Student: The target is Sjogrens syndrome scleroderma autoantigen 1 from Thermoproteaceae, possibly one domain of it: MDPVKKIAQLVRAGATLTAYTCPACGTVLVRLKTGELYCANCERTVVLVKTEEEAQQALEIVQLREVRRIVFDKILQLGREIEKLSASEMVDHLRSMSLLIDIYERLSRLHGEGQRQQPKSPS

The starting binder is a nanobody: EVQLVESGGGLVQPGGSLRLSCAASGFTFGLSAMSWVRQAPGKGLEWIGEIYTNGGTNYNPSLKSLVTISRDNSKNTLYLQMNSLRAEDTATYYCTADRGGVFAPDGRLFYWGQGTTVTVSS

Structure prediction before any mutation:
Amino acid sequence: MDPVKKIAQLVRAGATLTAYTCPACGTVLVRLKTGELYCANCERTVVLVKTEEEAQQALEIVQLREVRRIVFDKILQLGREIEKLSASEMVDHLRSMSLLIDIYERLSRLHGEGQRQQPKSPS
Amino acid sequence: EVQLVESGGGLVQPGGSLRLSCAASGFTFGLSAMSWVRQAPGKGLEWIGEIYTNGGTNYNPSLKSLVTISRDNSKNTLYLQMNSLRAEDTATYYCTADRGGVFAPDGRLFYWGQGTTVTVSS
Repeated sequence: MDPVKKIAQLVRAGATLTAYTCPACGTVLVRLKTGELYCANCERTVVLVKTEEEAQQALEIVQLREVRRIVFDKILQLGREIEKLSASEMVDHLRSMSLLIDIYERLSRLHGEGQRQQPKSPS
Repeated sequence: EVQLVESGGGLVQPGGSLRLSCAASGFTFGLSAMSWVRQAPGKGLEWIGEIYTNGGTNYNPSLKSLVTISRDNSKNTLYLQMNSLRAEDTATYYCTADRGGVFAPDGRLFYWGQGTTVTVSS
């Protein structure tokens, strides 16, 4: 897809244009609602850091996001299985879902607080 | 500790030439794609170009005839040669490094330097 059209779609979905460009290709970066910078041409998120500490923090956020995604997929899987179960058969599924929802909420708090804002200006 | 330190900026006359350097340390320079970006006063970042590990380059089309990016992997140094400088080339110039490696399925992490200022003025 044309990067310009993709940027327009992302903006309509809530992303915002930024003053930053992708270091790899020069396309204007958008900020997604999650706070991440994204290059529509490379089709990848972009993280700009000045220190190894910032780099490590960014890596940890991405890893936690992946774990959170896995937990959410398990919740969905259990939900679909419940459609096929009687009320007496679903107790173990509901217990597992309760635990997974709690974990998901904890991960969501860590993800939000661990989110590193990109630099406002390079200088 | 990763460091990118740009140097070589200063005052230059219109029509002149200037070569900027970016000294890199704390990572495997020869395995990183490198780039230059600049920011004119009061404006957003403008991408200048990228140089790959094999020396291949990709430039901003509007700047391609004015700039040359090169690298010396033995010195861990990235260069930007600028010719026929104009007042609008006044900016802070930054180098960046693609960290590389497996980071995330859809993510890239770039280190970013402190910048060196070029002023083109009579």

Where do they meet?

Tutor: The binder's CDR3 pairs, backbone to backbone, with a target strand from Thr45 to Val49 and leans against a nearby helix. Binder Trp47 covers the target's Pro23 to Gly26 loop. Numbering is sequential along each chain, without an antibody scheme. All structures and binding outcomes here are computed, not measured.

Student: Evaluate Tyr111Ile in the binder: better, worse or equivalent?

Tutor: A worse binder, by prediction. In CDR3, Tyr111 rests against target Val49 and Ala55 and hydrogen-bonds to Glu52. Isoleucine lacks both ring and hydroxyl, and either loss could matter, since the variant cannot be placed reliably. The starting design remains the current lead.

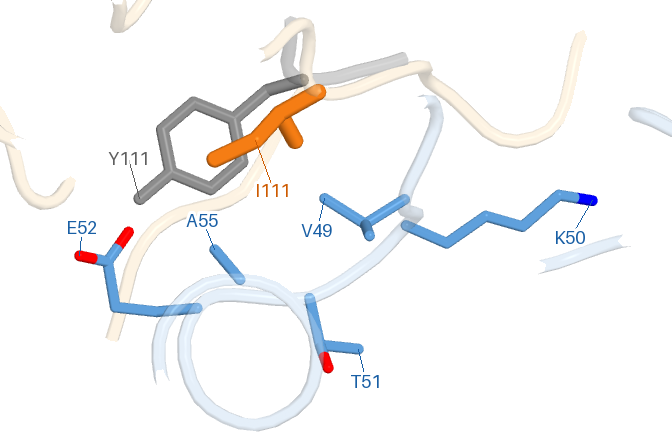
Tyr111Ile, with the old side chain gray, the new one orange, and target residues including Val49, Glu52 and Ala55 blue. Each close-up shows one of several predicted models, with close polar atoms joined by dashes; some don't hold up in repeat predictions, and the text doesn't count them.

Student: Is Phe110Leu something I'd regret ordering?

Tutor: Probably; predicted binding gets far worse. Phe110 in CDR3 touches target Pro23, Val46 and Leu48 while its backbone pairs with Val47 and Val49. No dependable complex emerges with leucine, which may be too small to bridge loop and strand.

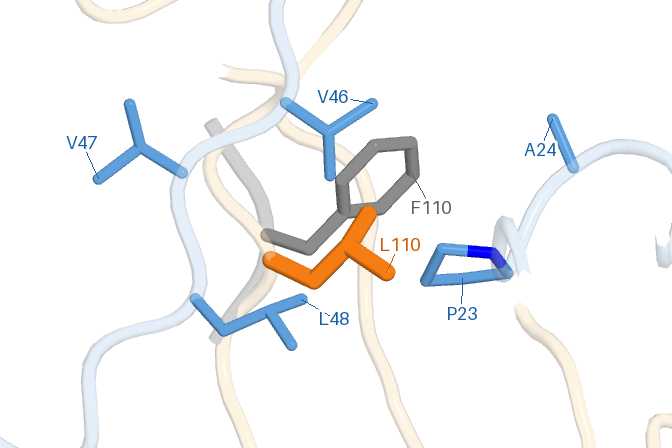
Phe110Leu, overlaid on the earlier design's pose, beside target Pro23, Val46 and Leu48.

Student: For my report, what is the expected effect of Gly107Tyr?

Tutor: It is expected to enhance binding. This CDR3 glycine only grazes target Arg44 and Thr45. Tyrosine lies against Thr45, Val47, Val62 and Arg65 and hydrogen-bonds to Glu36, apparently filling unused space. Binder Val102 also gains target Leu59, while binder Phe103 leaves Val47, Leu59 and Val62. This variant becomes the current lead.

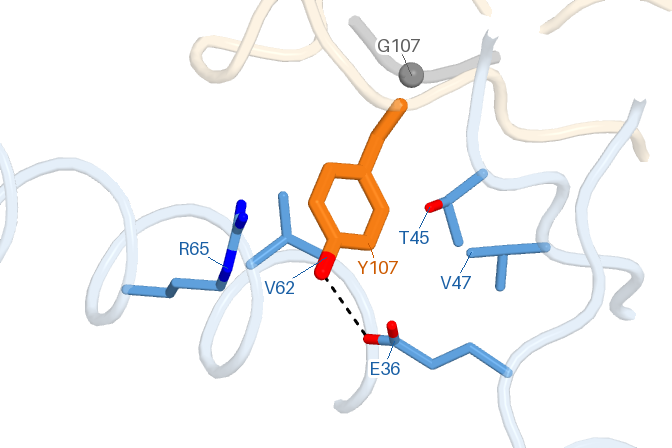
Gly107Tyr among target Glu36, Thr45, Val47, Val62 and Arg65.

Student: True or false: with Tyr107Ser, the binder no longer binds as well as the current lead.

Tutor: False; it is predicted to bind about as well. Serine loses the bond to target Glu36 and much of the packing, but still touches Val62 and hydrogen-bonds to Arg65. Binder Ala104 also reaches Val62. These gains may offset the missing ring. Tyr107 stays.

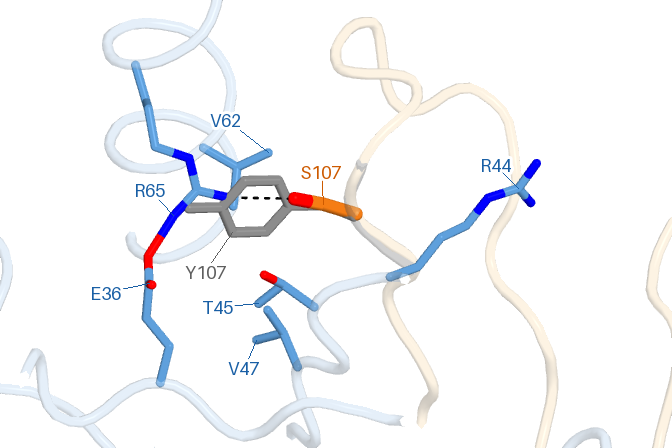
Tyr107Ser with target Glu36, Val62 and Arg65.

Student: What would you anticipate from Tyr107Arg?

Tutor: A decline in predicted binding. Arginine forms a salt bridge with target Glu36 and touches Thr45 and Val62, but brings its positive charge close to Arg65. That repulsion may outweigh the bridge. Binder Trp112 also loses contact with target Tyr20 and Lys50.

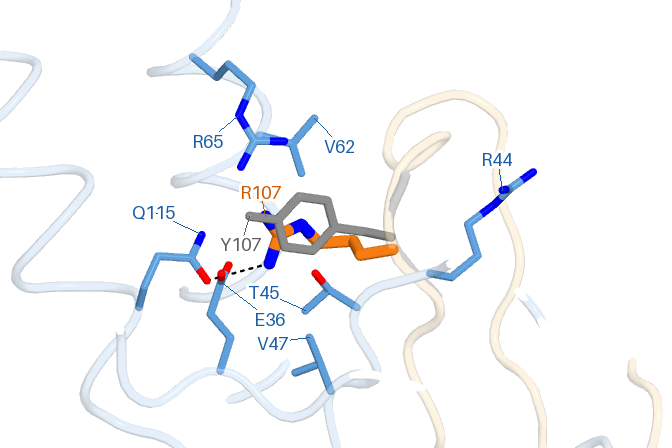
Tyr107Arg with target Glu36, Thr45, Val62 and Arg65.

Student: Is Ser35Val better, worse or equivalent?

Tutor: A far worse binder, as modelled. Ser35 in CDR1 hydrogen-bonds to the backbone of target Pro23. Valine's branched side chain cannot make that bond and may crowd the loop, though there is no trustworthy structure to check.

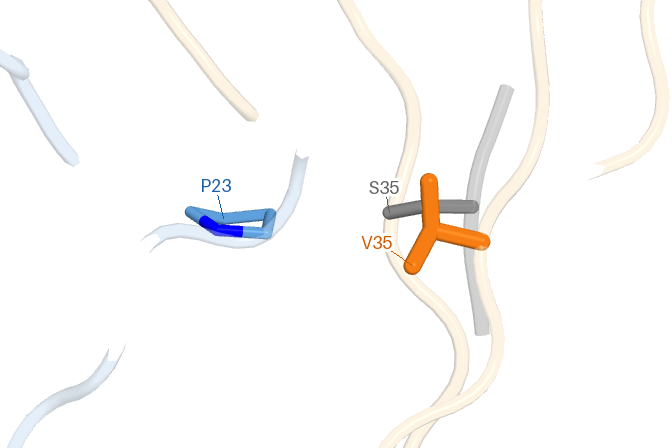
Ser35Val beside target Pro23.

Student: Would I regret ordering Phe103Gln?

Tutor: Not really; predicted binding is about unchanged. In the current lead, this CDR3 ring lies against target Gln63 and Glu66. Glutamine finds no lasting partner, so that packing seems to contribute little. The change is not carried forward.

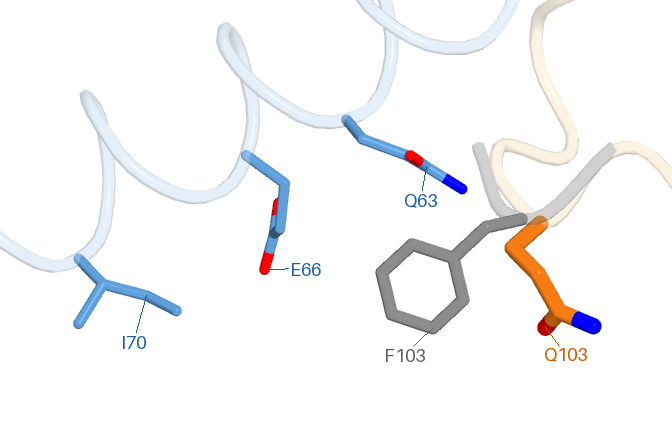
Phe103Gln with target Gln63, Glu66 and Ile70.

Student: Briefly, what is the expected effect of Leu109His?

Tutor: It is expected to diminish binding greatly. Leu109 in CDR3 sits on a nonpolar patch formed by target Val47, Val49 and Ala55. Burying polar histidine there is probably costly, although the variant's placement is too uncertain to show its contacts.

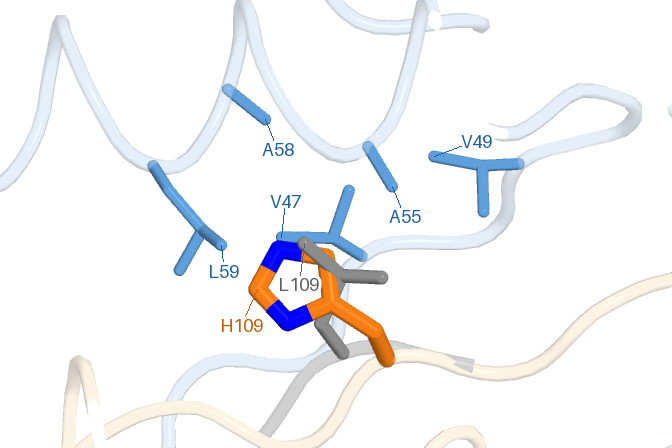
Leu109His with target Val47, Val49 and Ala55.

Student: True or false: Phe103Asn binds less well than the current lead.

Tutor: False; computed binding is much the same. Like glutamine, asparagine gives up target Gln63 and Glu66 without a stable replacement, while binder Phe110 picks up target Ala24. Again the ring at 103 looks dispensable, but the current lead keeps it.

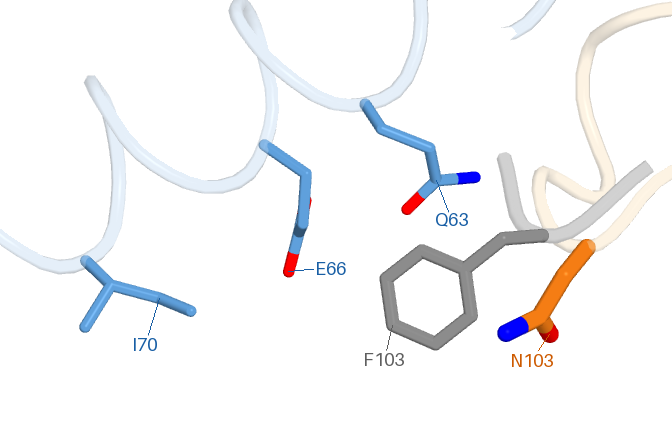
Phe103Asn with target Gln63, Glu66 and Ile70.

Student: What outcome would you anticipate for Tyr107Phe?

Tutor: A predicted decline. The ring still meets target Thr45, Val47 and Val62, but the Glu36 hydrogen bond and Arg65 contact disappear. Since serine holds level and arginine falls behind, I infer that this position prefers an uncharged hydroxyl near those two charged target residues.

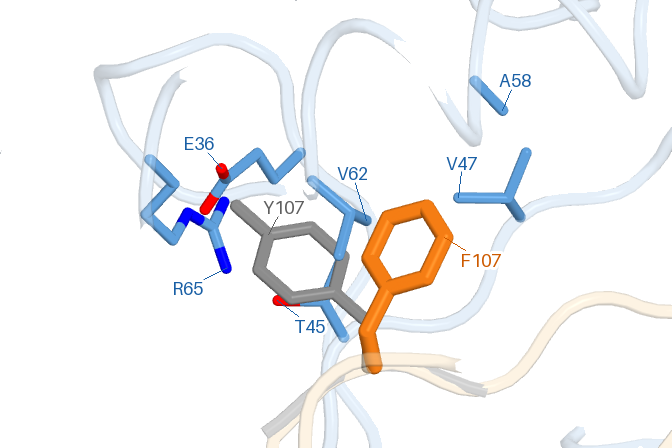
Tyr107Phe among target Glu36, Thr45, Val47, Val62 and Arg65.

Student: Evaluate Arg108Tyr against the current lead.

Tutor: Roughly equivalent in predicted binding. Arg108 in CDR3 touches target Arg44, and tyrosine adds Cys22, Ala24, Cys42 and Val46. Elsewhere, binder Pro105 loses its bond to target Arg44, and binder Trp112 its contact with Tyr20. Both residues at 108 keep the backbone pairing with target Thr45 and Val47, which may be what matters most here. Arg108 stays.

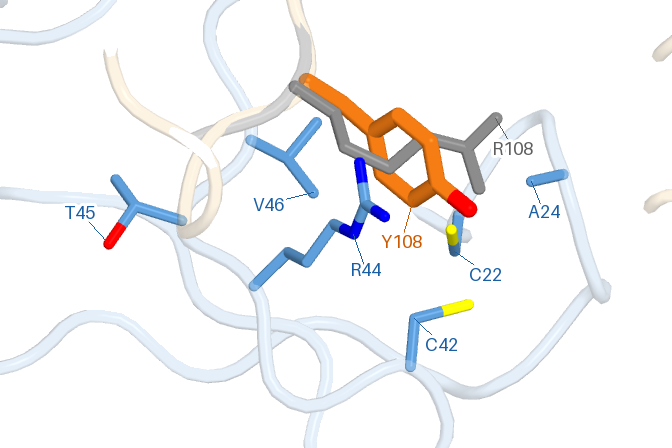
Arg108Tyr with target Cys22, Ala24, Cys42, Arg44 and Val46.

Student: Is Glu50Tyr a change I'd regret?

Tutor: No, it greatly improves predicted binding. This CDR2 position touches target Ala24 before and after, so its contacts alone don't explain the gain. Perhaps a neutral ring is easier to bury against the loop than a carboxylate.

Elsewhere, binder Glu1 and Val2 reach target Glu52, and binder Phe103 meets Ala55. The binder loses Arg99's salt bridge to Glu52, Val102's contact with Leu59 and Arg108's with Arg44. The current lead now carries Glu50Tyr/Gly107Tyr.

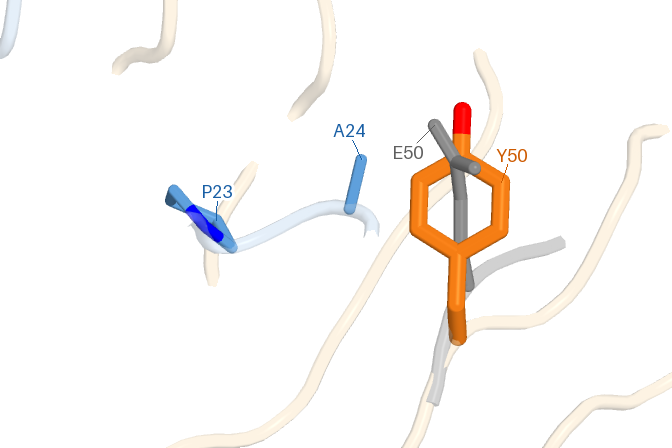
Glu50Tyr beside target Pro23 and Ala24.

Student: What expected effect should I report for Phe110His?

Tutor: It is expected to diminish binding sharply. Histidine keeps the backbone pairing and still touches target Pro23 and Leu48, but loses Ala24 and Val46. Binder Glu1 and Val2 let go of target Glu52, and Phe103 of Ala55, despite added packing elsewhere on target Pro23 and Arg44. Taken with leucine, this suggests that 110 needs a large, nonpolar ring.

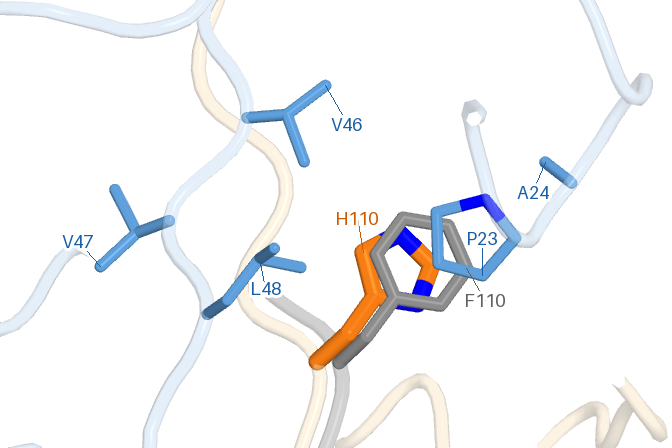
Phe110His with target Pro23, Ala24, Val46 and Leu48.

Student: True or false: Ser35Asp binds less well than the current lead.

Tutor: True, far less well by prediction. Serine's hydroxyl can donate a hydrogen bond to the target's Pro23 backbone, whereas charged aspartate's side chain cannot. As with valine, no convincing arrangement emerges, and both results suggest a need for a small donor.

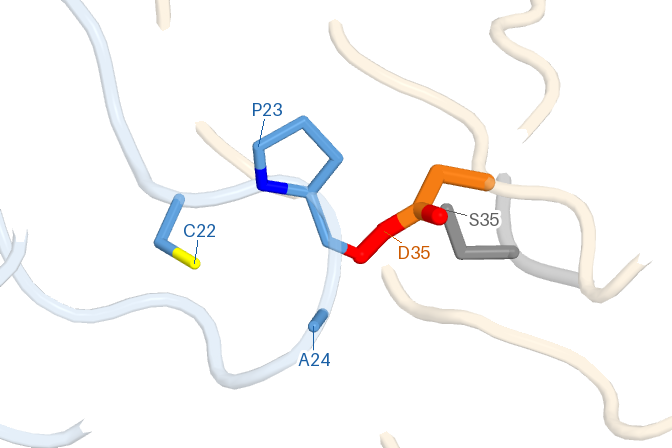
Ser35Asp beside target Cys22, Pro23 and Ala24.

Student: With Pro105Trp, what would you anticipate?

Tutor: A decline in modelled binding. Either residue at this CDR3 position bonds to target Arg44 through its backbone, and the bulky indole adds no contact. Binder Ser35 and Arg108 gain packing, but Val2 loses target Glu52 and Phe103 loses Ala55. Proline's rigidity may help shape CDR3, though the contacts leave the cause unclear.

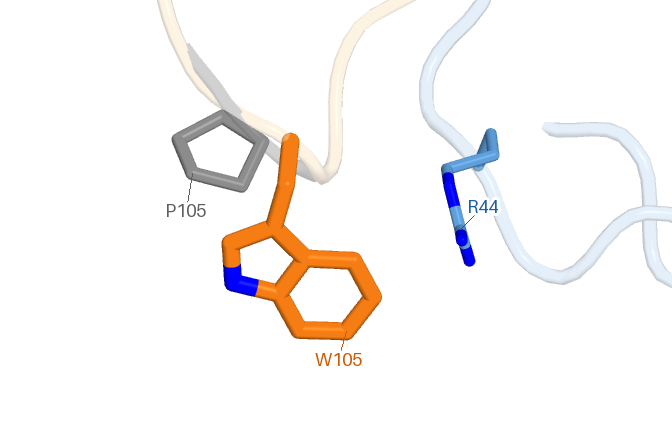
Pro105Trp beside target Arg44.

Student: Which design comes out best overall?

Tutor: Glu50Tyr/Gly107Tyr, predicted to bind far better than the start, with moderate confidence in its interface: EVQLVESGGGLVQPGGSLRLSCAASGFTFGLSAMSWVRQAPGKGLEWIGYIYTNGGTNYNPSLKSLVTISRDNSKNTLYLQMNSLRAEDTATYYCTADRGGVFAPDYRLFYWGQGTTVTVSS

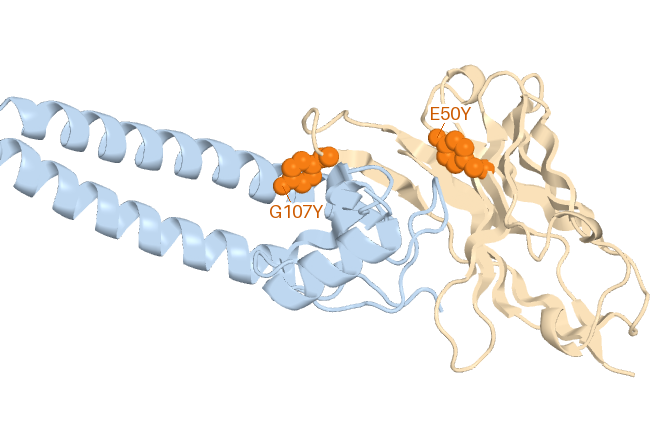
The final complex, with the target pale blue, the binder pale orange, and the Glu50Tyr/Gly107Tyr side chains as orange spheres.

Student: What does this target want from a binder?

Tutor: The predictions favor a CDR3 paired with the target's Thr45 to Val49 strand, carrying nonpolar leucine at 109, phenylalanine at 110 and tyrosine at 111. Against the target's Pro23 loop, they favor a small hydrogen-bond donor at binder 35 and tyrosine over glutamate at 50. Binder 107 does best with a hydroxyl, from tyrosine or serine, near target Glu36 and Arg65.

Binder positions 103 and 108 tolerate the replacements tried. The predictions argue against valine or aspartate at 35, tryptophan for Pro105, arginine or phenylalanine at 107, histidine at 109 or 110, and aliphatic replacements for the rings at 110 and 111.